The target is a DUF3343 domain-containing protein from Planctomycetota, possibly a single domain of it: MHDVILVQSTTHAIRIEKLLKKAELQVKLVPVPRHLSSDCGVAVRILADERNRCEEILSENSTPFEQIASLKK

Our starting design is a minibinder of 94 residues: SHRFFSLNRREKRFFKRFLRRAARFVRKNGKDQANRQFFLLIVRRLIRELDYSDGPFEIDLEDLLELFEAMFADDRRIRRFLRREFREFRRQLQ

Structure prediction before any mutation:
């Protein structure tokens, strides 16, 4: 199960992906899923089981993001 | 650690040139189609964000290079090109 972190810009996605990789979390930059946005952009895919840890790390580093959405169905 | 840059108007033009050169090379020489297509998406979005910015553009250039090298872990020609072009671009920021 995966979640996706939606972001304000490509630079935010790059920073988040790097930060979470340093914490040894399973993350990857991906295109924003089409059902979540009509605009073709970049997001950060994470493991759903690691969502809370991801949110802790982003908060501890004052790293903004728009929302985290589930990837299912 | 202070590795991100605040790019002024002239430096944003240099960065766009670097991005366009990188996109052209990857389009012609990249081995993996999915990696090429996603790299080109990233470049198009960065250029759009540069064009929409009215003031200095802030980016961690080391993080960007690390991302690009990871995307092309299986493509040494691309990685060598990107390192060389990135080094030349950084020289222009001094």

The site on the target has a helical side, with T10, T11, I14, R15, E17, K18 and K21, and a largely hydrophobic strand side, with K28, L29, V30, P31 and V42. Loop residues S9, C40 and G41 border it. The binder's second helix lies across the strands and reaches T10, while its second strand meets T11 and its third helix faces I14 and K18.

All the structures and binding effects we will see are computed, and only experiments could confirm them. Every substitution is in the binder, and each candidate is built on the running best and compared with it.

## Candidate 1: positions 3, 42 and 49

We begin with R to G at position 3, I to V at position 42 and E to L at position 49. The candidate is predicted to bind far worse, with no reliable pose. The binder's R3 has no lasting target contact, and its I42 only grazes the site. E49, however, rests on the target's S9 and T10 and hydrogen-bonds to T10, including its backbone. A leucine side chain cannot make those bonds, which makes it our main suspect.

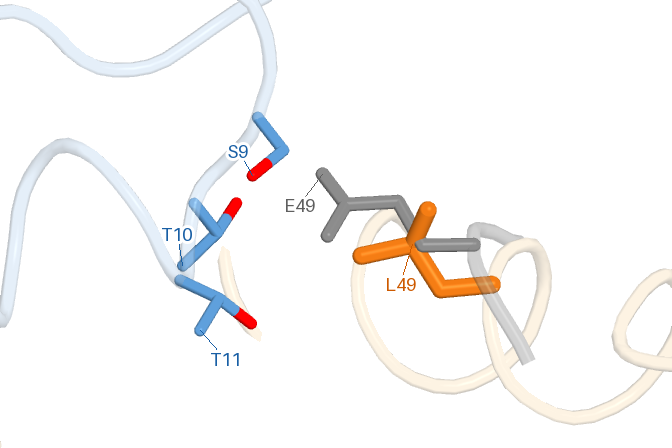
E to L at position 49 beside the target's S9, T10 and T11, with the old side chain gray, the new one orange and target residues blue. The close-ups each come from a single predicted structure, whose polar contacts are dashed; the text goes by what most predictions agree on, which may be fewer bonds.

## Candidate 2: positions 49, 58, 66 and 70

Now take E to L at position 49, E to M at 58, E to D at 66 and A to M at 70. This scores far below the running best, again without a dependable pose. In the starting design, binder E66 forms a salt bridge with target K18, while E58 and A70 are marginal. The shared leucine strengthens our suspicion about position 49, although it is not isolated here.

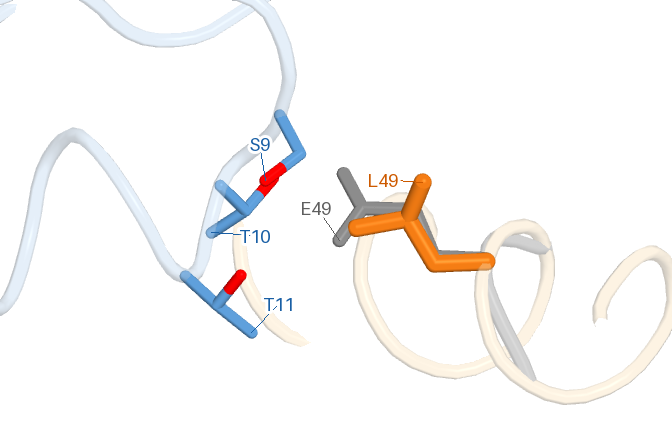
E to L at position 49 near target S9, T10 and T11, with the variant laid onto the earlier design's pose.

## Candidate 3: position 45

With R to Q at position 45 alone, the design is predicted to bind better. The arginine has a salt bridge to target D39 and a hydrogen bond to the backbone of C40, whereas glutamine merely brushes T10, C40 and G41. Binder L41 also leaves C40, and binder D63 loses its salt bridge to K18. These contacts do not explain the gain. We carry Q45 forward in the new running best.

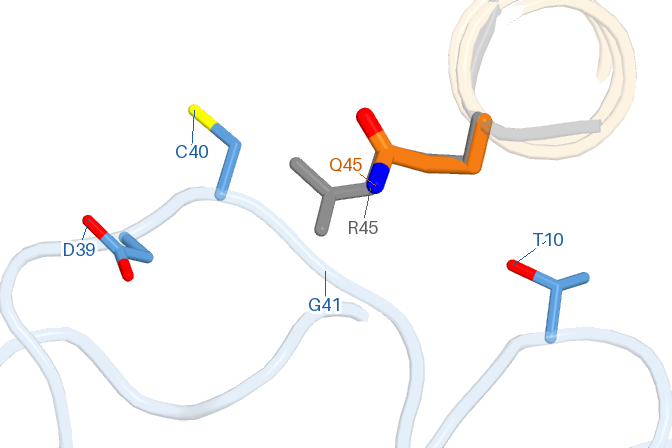
R to Q at position 45, with target T10, D39, C40 and G41.

## Candidate 4: position 44

Next comes R to D at position 44, which scores level with the running best. Arginine here, on the second helix, only skims target C40, and aspartate makes no persistent contact. The position seems peripheral enough to tolerate a charge reversal. We keep R44.

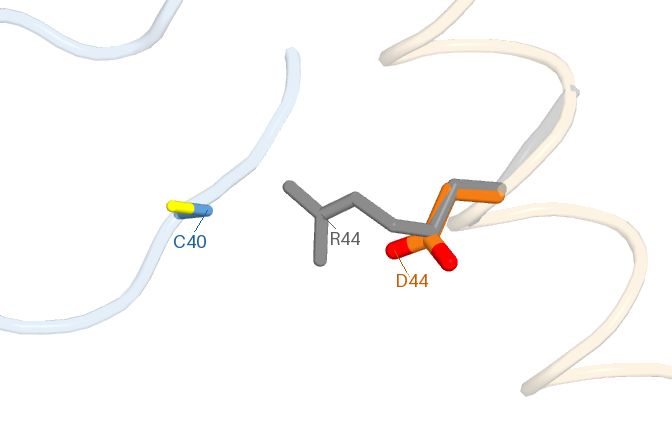
R to D at position 44, with target C40.

## Candidate 5: positions 38, 44 and 66

Combining F to M at position 38, R to K at 44 and E to Y at 66 leaves predicted binding about the same. Methionine covers the same hydrophobic patch as phenylalanine, the target's L29, V30, P31 and V42, and lysine stays clear of the target. Tyrosine trades a salt bridge with K18 for packing against it, while binder D63 picks up salt bridges to R15 and K18, perhaps compensating. Nothing is carried forward.

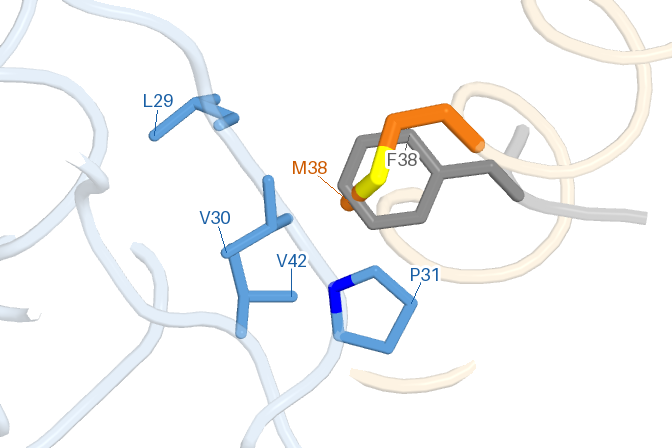
F to M at position 38, with target L29, V30, P31 and V42.

## Candidate 6: position 66

What about E to D at position 66 by itself? It performs much like the running best in silico. Aspartate is one carbon shorter but still forms the salt bridge with target K18, plausibly because lysine is flexible enough to meet either acid. E66 stays for now.

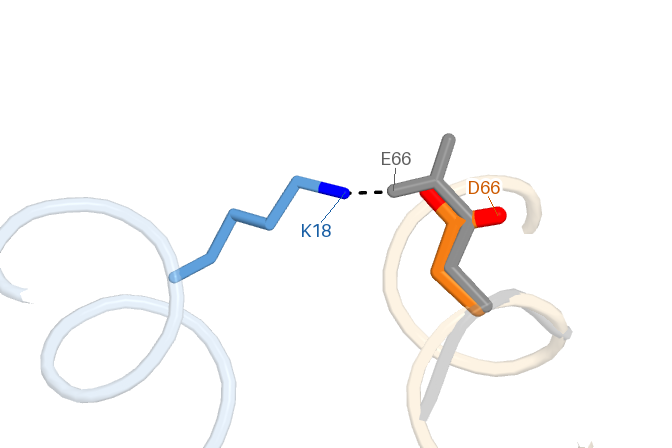
E to D at position 66, with target K18.

## Candidate 7: positions 38, 58, 64 and 67

Here we have F to M at position 38, E to D at 58, L to E at 64 and L to I at 67, and the candidate is predicted to bind more weakly. M38 retains the hydrophobic patch, and D58 gives up only a faint touch on target T11. E64 puts a charge near target I14, while I67 keeps I14 but exchanges L29 for K18. Either of those third-helix substitutions could disturb hydrophobic packing, and we cannot separate them.

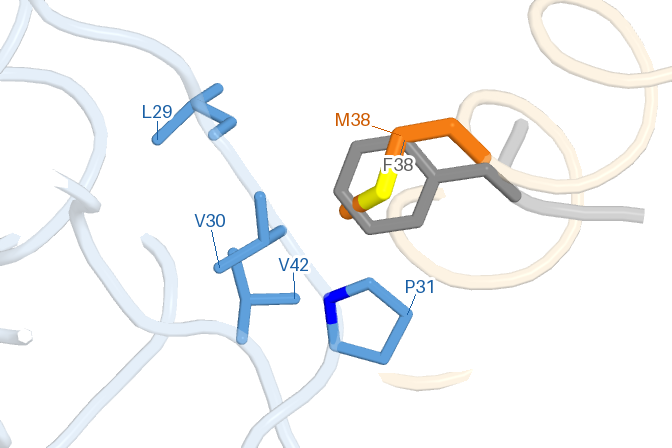
F to M at position 38, with target L29, V30, P31 and V42.

## Candidate 8: position 49

The single substitution E to A at position 49 underperforms by a wide margin in silico. Alanine loses the packing on target S9 and T10 and the hydrogen bonds to T10, and binder F57 comes away from T11. This time the position is isolated. T10 lies at the start of a helix, where backbone NH groups lack partners, so we can infer that the glutamate's carboxylate anchors the binder there.

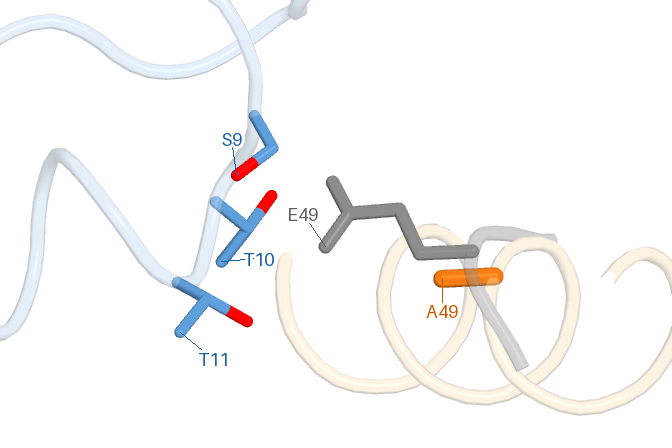
E to A at position 49, with target S9, T10 and T11.

## Candidate 9: position 46

Changing L to F at position 46 gives a design predicted to bind worse. Leucine packs against target T10, and the larger ring reaches I14 as well. But elsewhere binder F38 loses V42 and F57 loses T11, and the contacts around K18 rearrange. The extra bulk probably nudges the neighbouring surfaces out of fit, so we keep leucine.

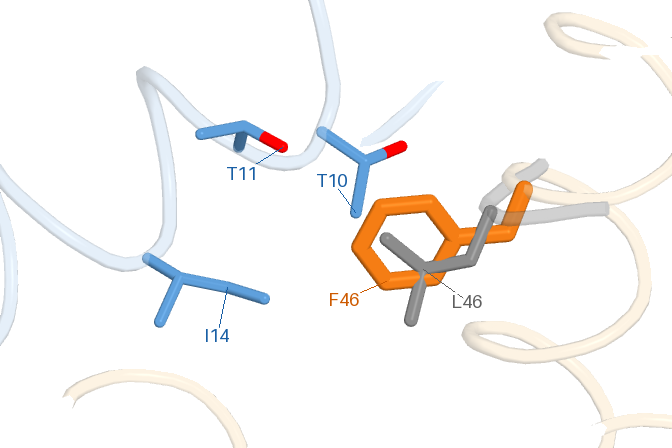
L to F at position 46, with target T10, T11 and I14.

## Candidate 10: positions 41, 45 and 67

This candidate carries L to F at position 41, Q to F at 45 and L to K at 67. It scores far below the running best and finds no convincing pose. In the running best, binder L41 sits on target P31 and V42, Q45 is lightly engaged, and L67 sits on I14 and L29. Added rings might crowd the second helix's contact face, or lysine might put a charge on a hydrophobic surface. Without a pose, both remain guesses.

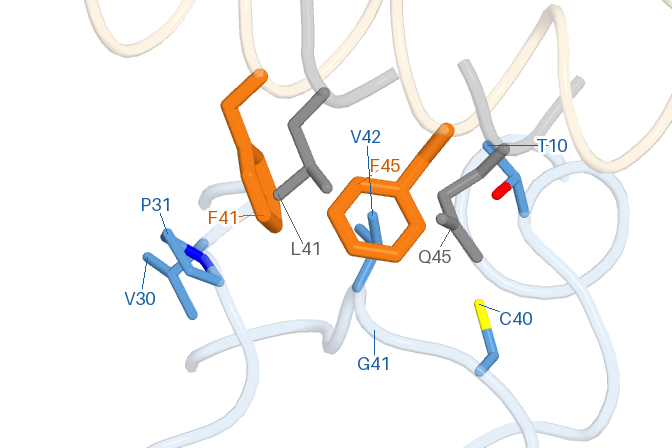
L to F at position 41 and Q to F at position 45, with target T10, V30, P31, C40, G41 and V42.

## Candidate 11: positions 38, 42, 63 and 67

With F to R at position 38, I to M at 42, D to Q at 63 and L to M at 67, predicted binding is far weaker and the binder adopts a different pose. R38 abandons the hydrophobic patch for a hydrogen bond to the backbone of target V32. M67 moves onto that patch, M42 settles on V42, and Q63 leaves K18 for E17, K28 and L29. A charge at position 38 may drive the shift, though it is not tested alone.

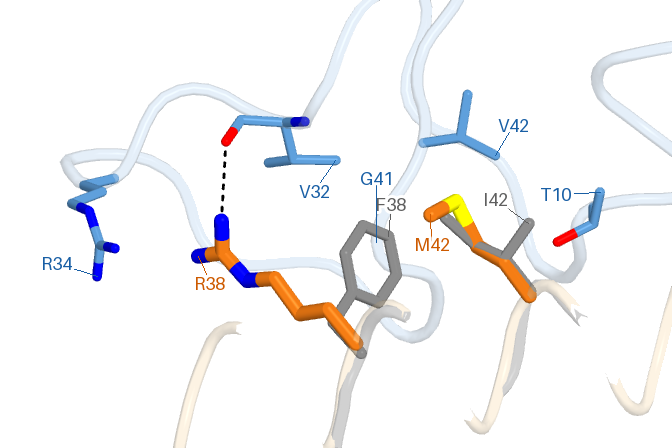
F to R at position 38 and I to M at position 42 near target T10, V32, R34, G41 and V42, with the old binder laid onto the new pose.

## Candidate 12: positions 44, 49 and 59

Together, R to Y at position 44, E to R at 49 and I to L at 59 underperform in silico. Y44 makes no stable contact. R49 packs against target T11 but loses the glutamate's hydrogen bonds to T10, and L59 spreads from T11 onto I14 and R15. Binder F4 and F5 also reach T11, and Q45 hydrogen-bonds to T10. These additions may cushion the loss of the anchor, but the running best stands.

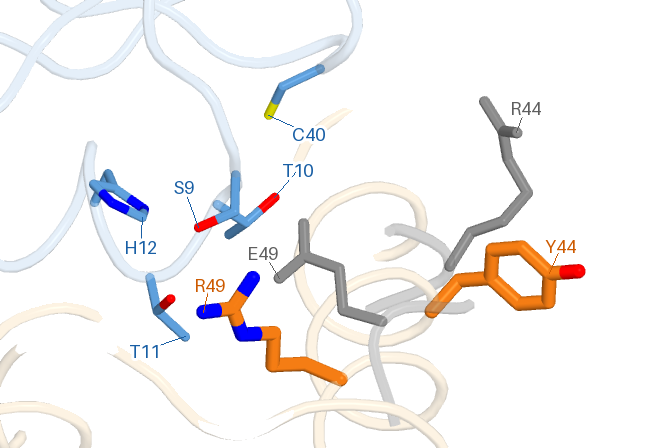
E to R at position 49 and R to Y at position 44, with target S9, T10, T11, H12 and C40.

## Candidate 13: positions 4, 38, 41 and 70

Now consider F to E at position 4, F to L at 38, L to F at 41 and A to D at 70. The design is predicted to bind more tightly. L38 holds only target L29, while F41 covers P31, G41 and V42, so the ring has effectively moved one helical turn. D70 gains a salt bridge with K21, and E4 makes no steady contact. Binder I42 also gains L29, and Q45 gains V42.

Repacking and charge pairing could both contribute. F41, also present in candidate 10, is evidently acceptable in this company. All four substitutions enter the running best.

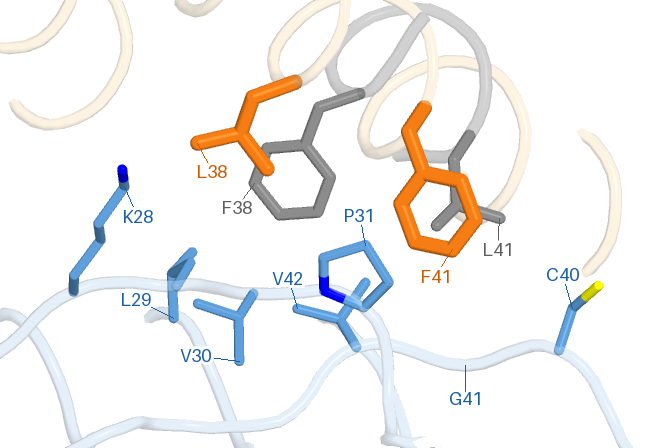
F to L at position 38 and L to F at position 41, with target K28, L29, V30, P31, C40, G41 and V42.

## Candidate 14: positions 39, 60 and 66

Adding F to L at position 39, D to N at 60 and E to D at 66 produces a candidate that outperforms the running best in silico. Neither 39 nor 60 holds a target contact, before or after. D66 keeps the salt bridge to target K18 but sheds the packing. Binder E4 now pairs with R15, while I42 loses L29 and L67 loses I14. The new salt bridge may help, but the cause is unclear, and D66 alone was neutral earlier. We carry all three forward.

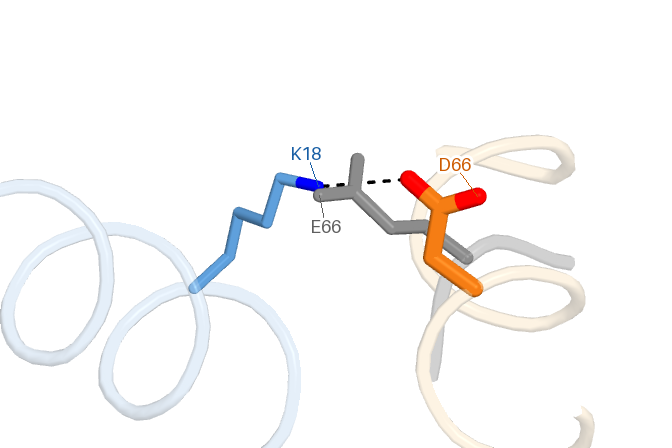
E to D at position 66, with target K18.

## Candidate 15: position 58

E to N at position 58 makes no appreciable difference to predicted binding. Both side chains, on the binder's second strand, only graze target T11, so the charge here appears to matter little. We retain E58.

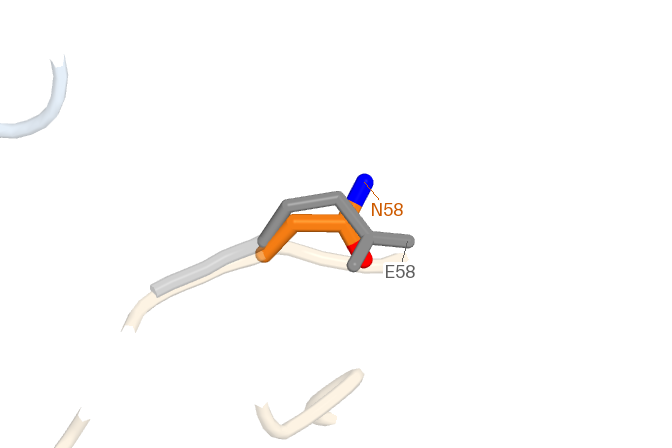
E to N at position 58, with no target residue close enough to be drawn.

## Candidate 16: positions 46, 49, 59 and 63

We turn to L to I at position 46, E to L at 49, I to Q at 59 and D to Q at 63. This is predicted to bind far more weakly, and no trustworthy pose emerges. Every replaced residue has a role: L46 and E49 at target T10, I59 at T11 and D63 at K18. Given the alanine result, losing E49 could be sufficient, though the others may add to it.

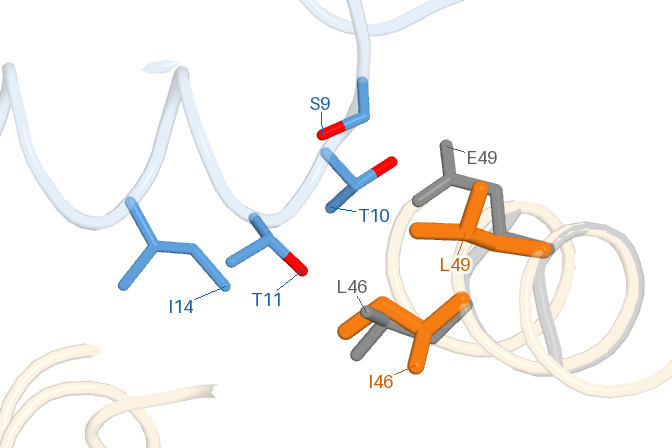
E to L at position 49 and L to I at position 46 near target S9, T10, T11 and I14, with the variant laid onto the earlier design's pose.

## Candidate 17: positions 4, 48, 57 and 63

The combination of E to R at position 4, R to G at 48, F to E at 57 and D to Q at 63 scores far below the running best. R4 replaces a salt bridge to target R15 with a close approach of like charges. Q63 still packs on K18 but cannot form its salt bridge. Positions 48 and 57 have only slight contacts to lose, although glycine may weaken the second helix. Poorer charge matching is a likely contributor, and we keep none of these.

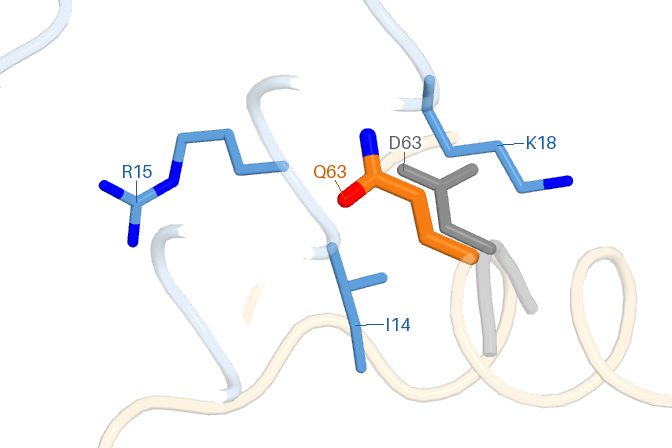
D to Q at position 63, with target I14, R15 and K18.

## What this target wants

The overall best is candidate 14, which is predicted to bind far better than the starting design and has a confidently modelled interface: SHREFSLNRREKRFFKRFLRRAARFVRKNGKDQANRQLLLFIVRQLIRELDYSDGPFEINLEDLLDLFEDMFADDRRIRRFLRREFREFRRQLQ

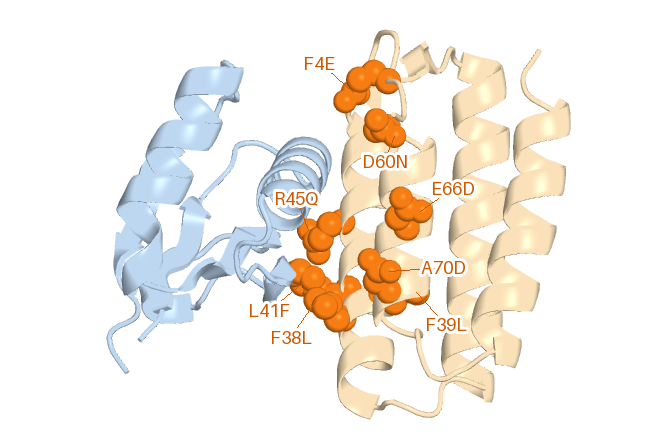
The whole final complex, with the target pale blue, the binder pale orange and side chains that differ from the start shown as orange spheres.

Above all, the predictions favor glutamate at binder position 49, hydrogen-bonded to target T10. Every candidate that replaces it falls behind, including the lone change to alanine. Beside it, they prefer leucine to the bulkier phenylalanine at position 46, and the best design keeps I59 against target T11.

Over the target's L29, P31 and V42, they favor hydrophobic side chains, here the binder's L38, F41 and L67. Charges at 38 or 67 appear only in much poorer candidates, always alongside other substitutions. At position 45, glutamine is preferred to arginine, for reasons the contacts leave open.

Along the target's basic helix, the predictions favor acids: binder E4 opposite R15, D63 and D66 opposite K18, and D70 opposite K21. That support comes from combined substitutions, and position 66 seems fairly tolerant, as do the peripheral positions 44 and 58. The things to avoid, on this computed evidence, are removing the T10 anchor, crowding it with extra bulk, and bringing positive charge up against R15.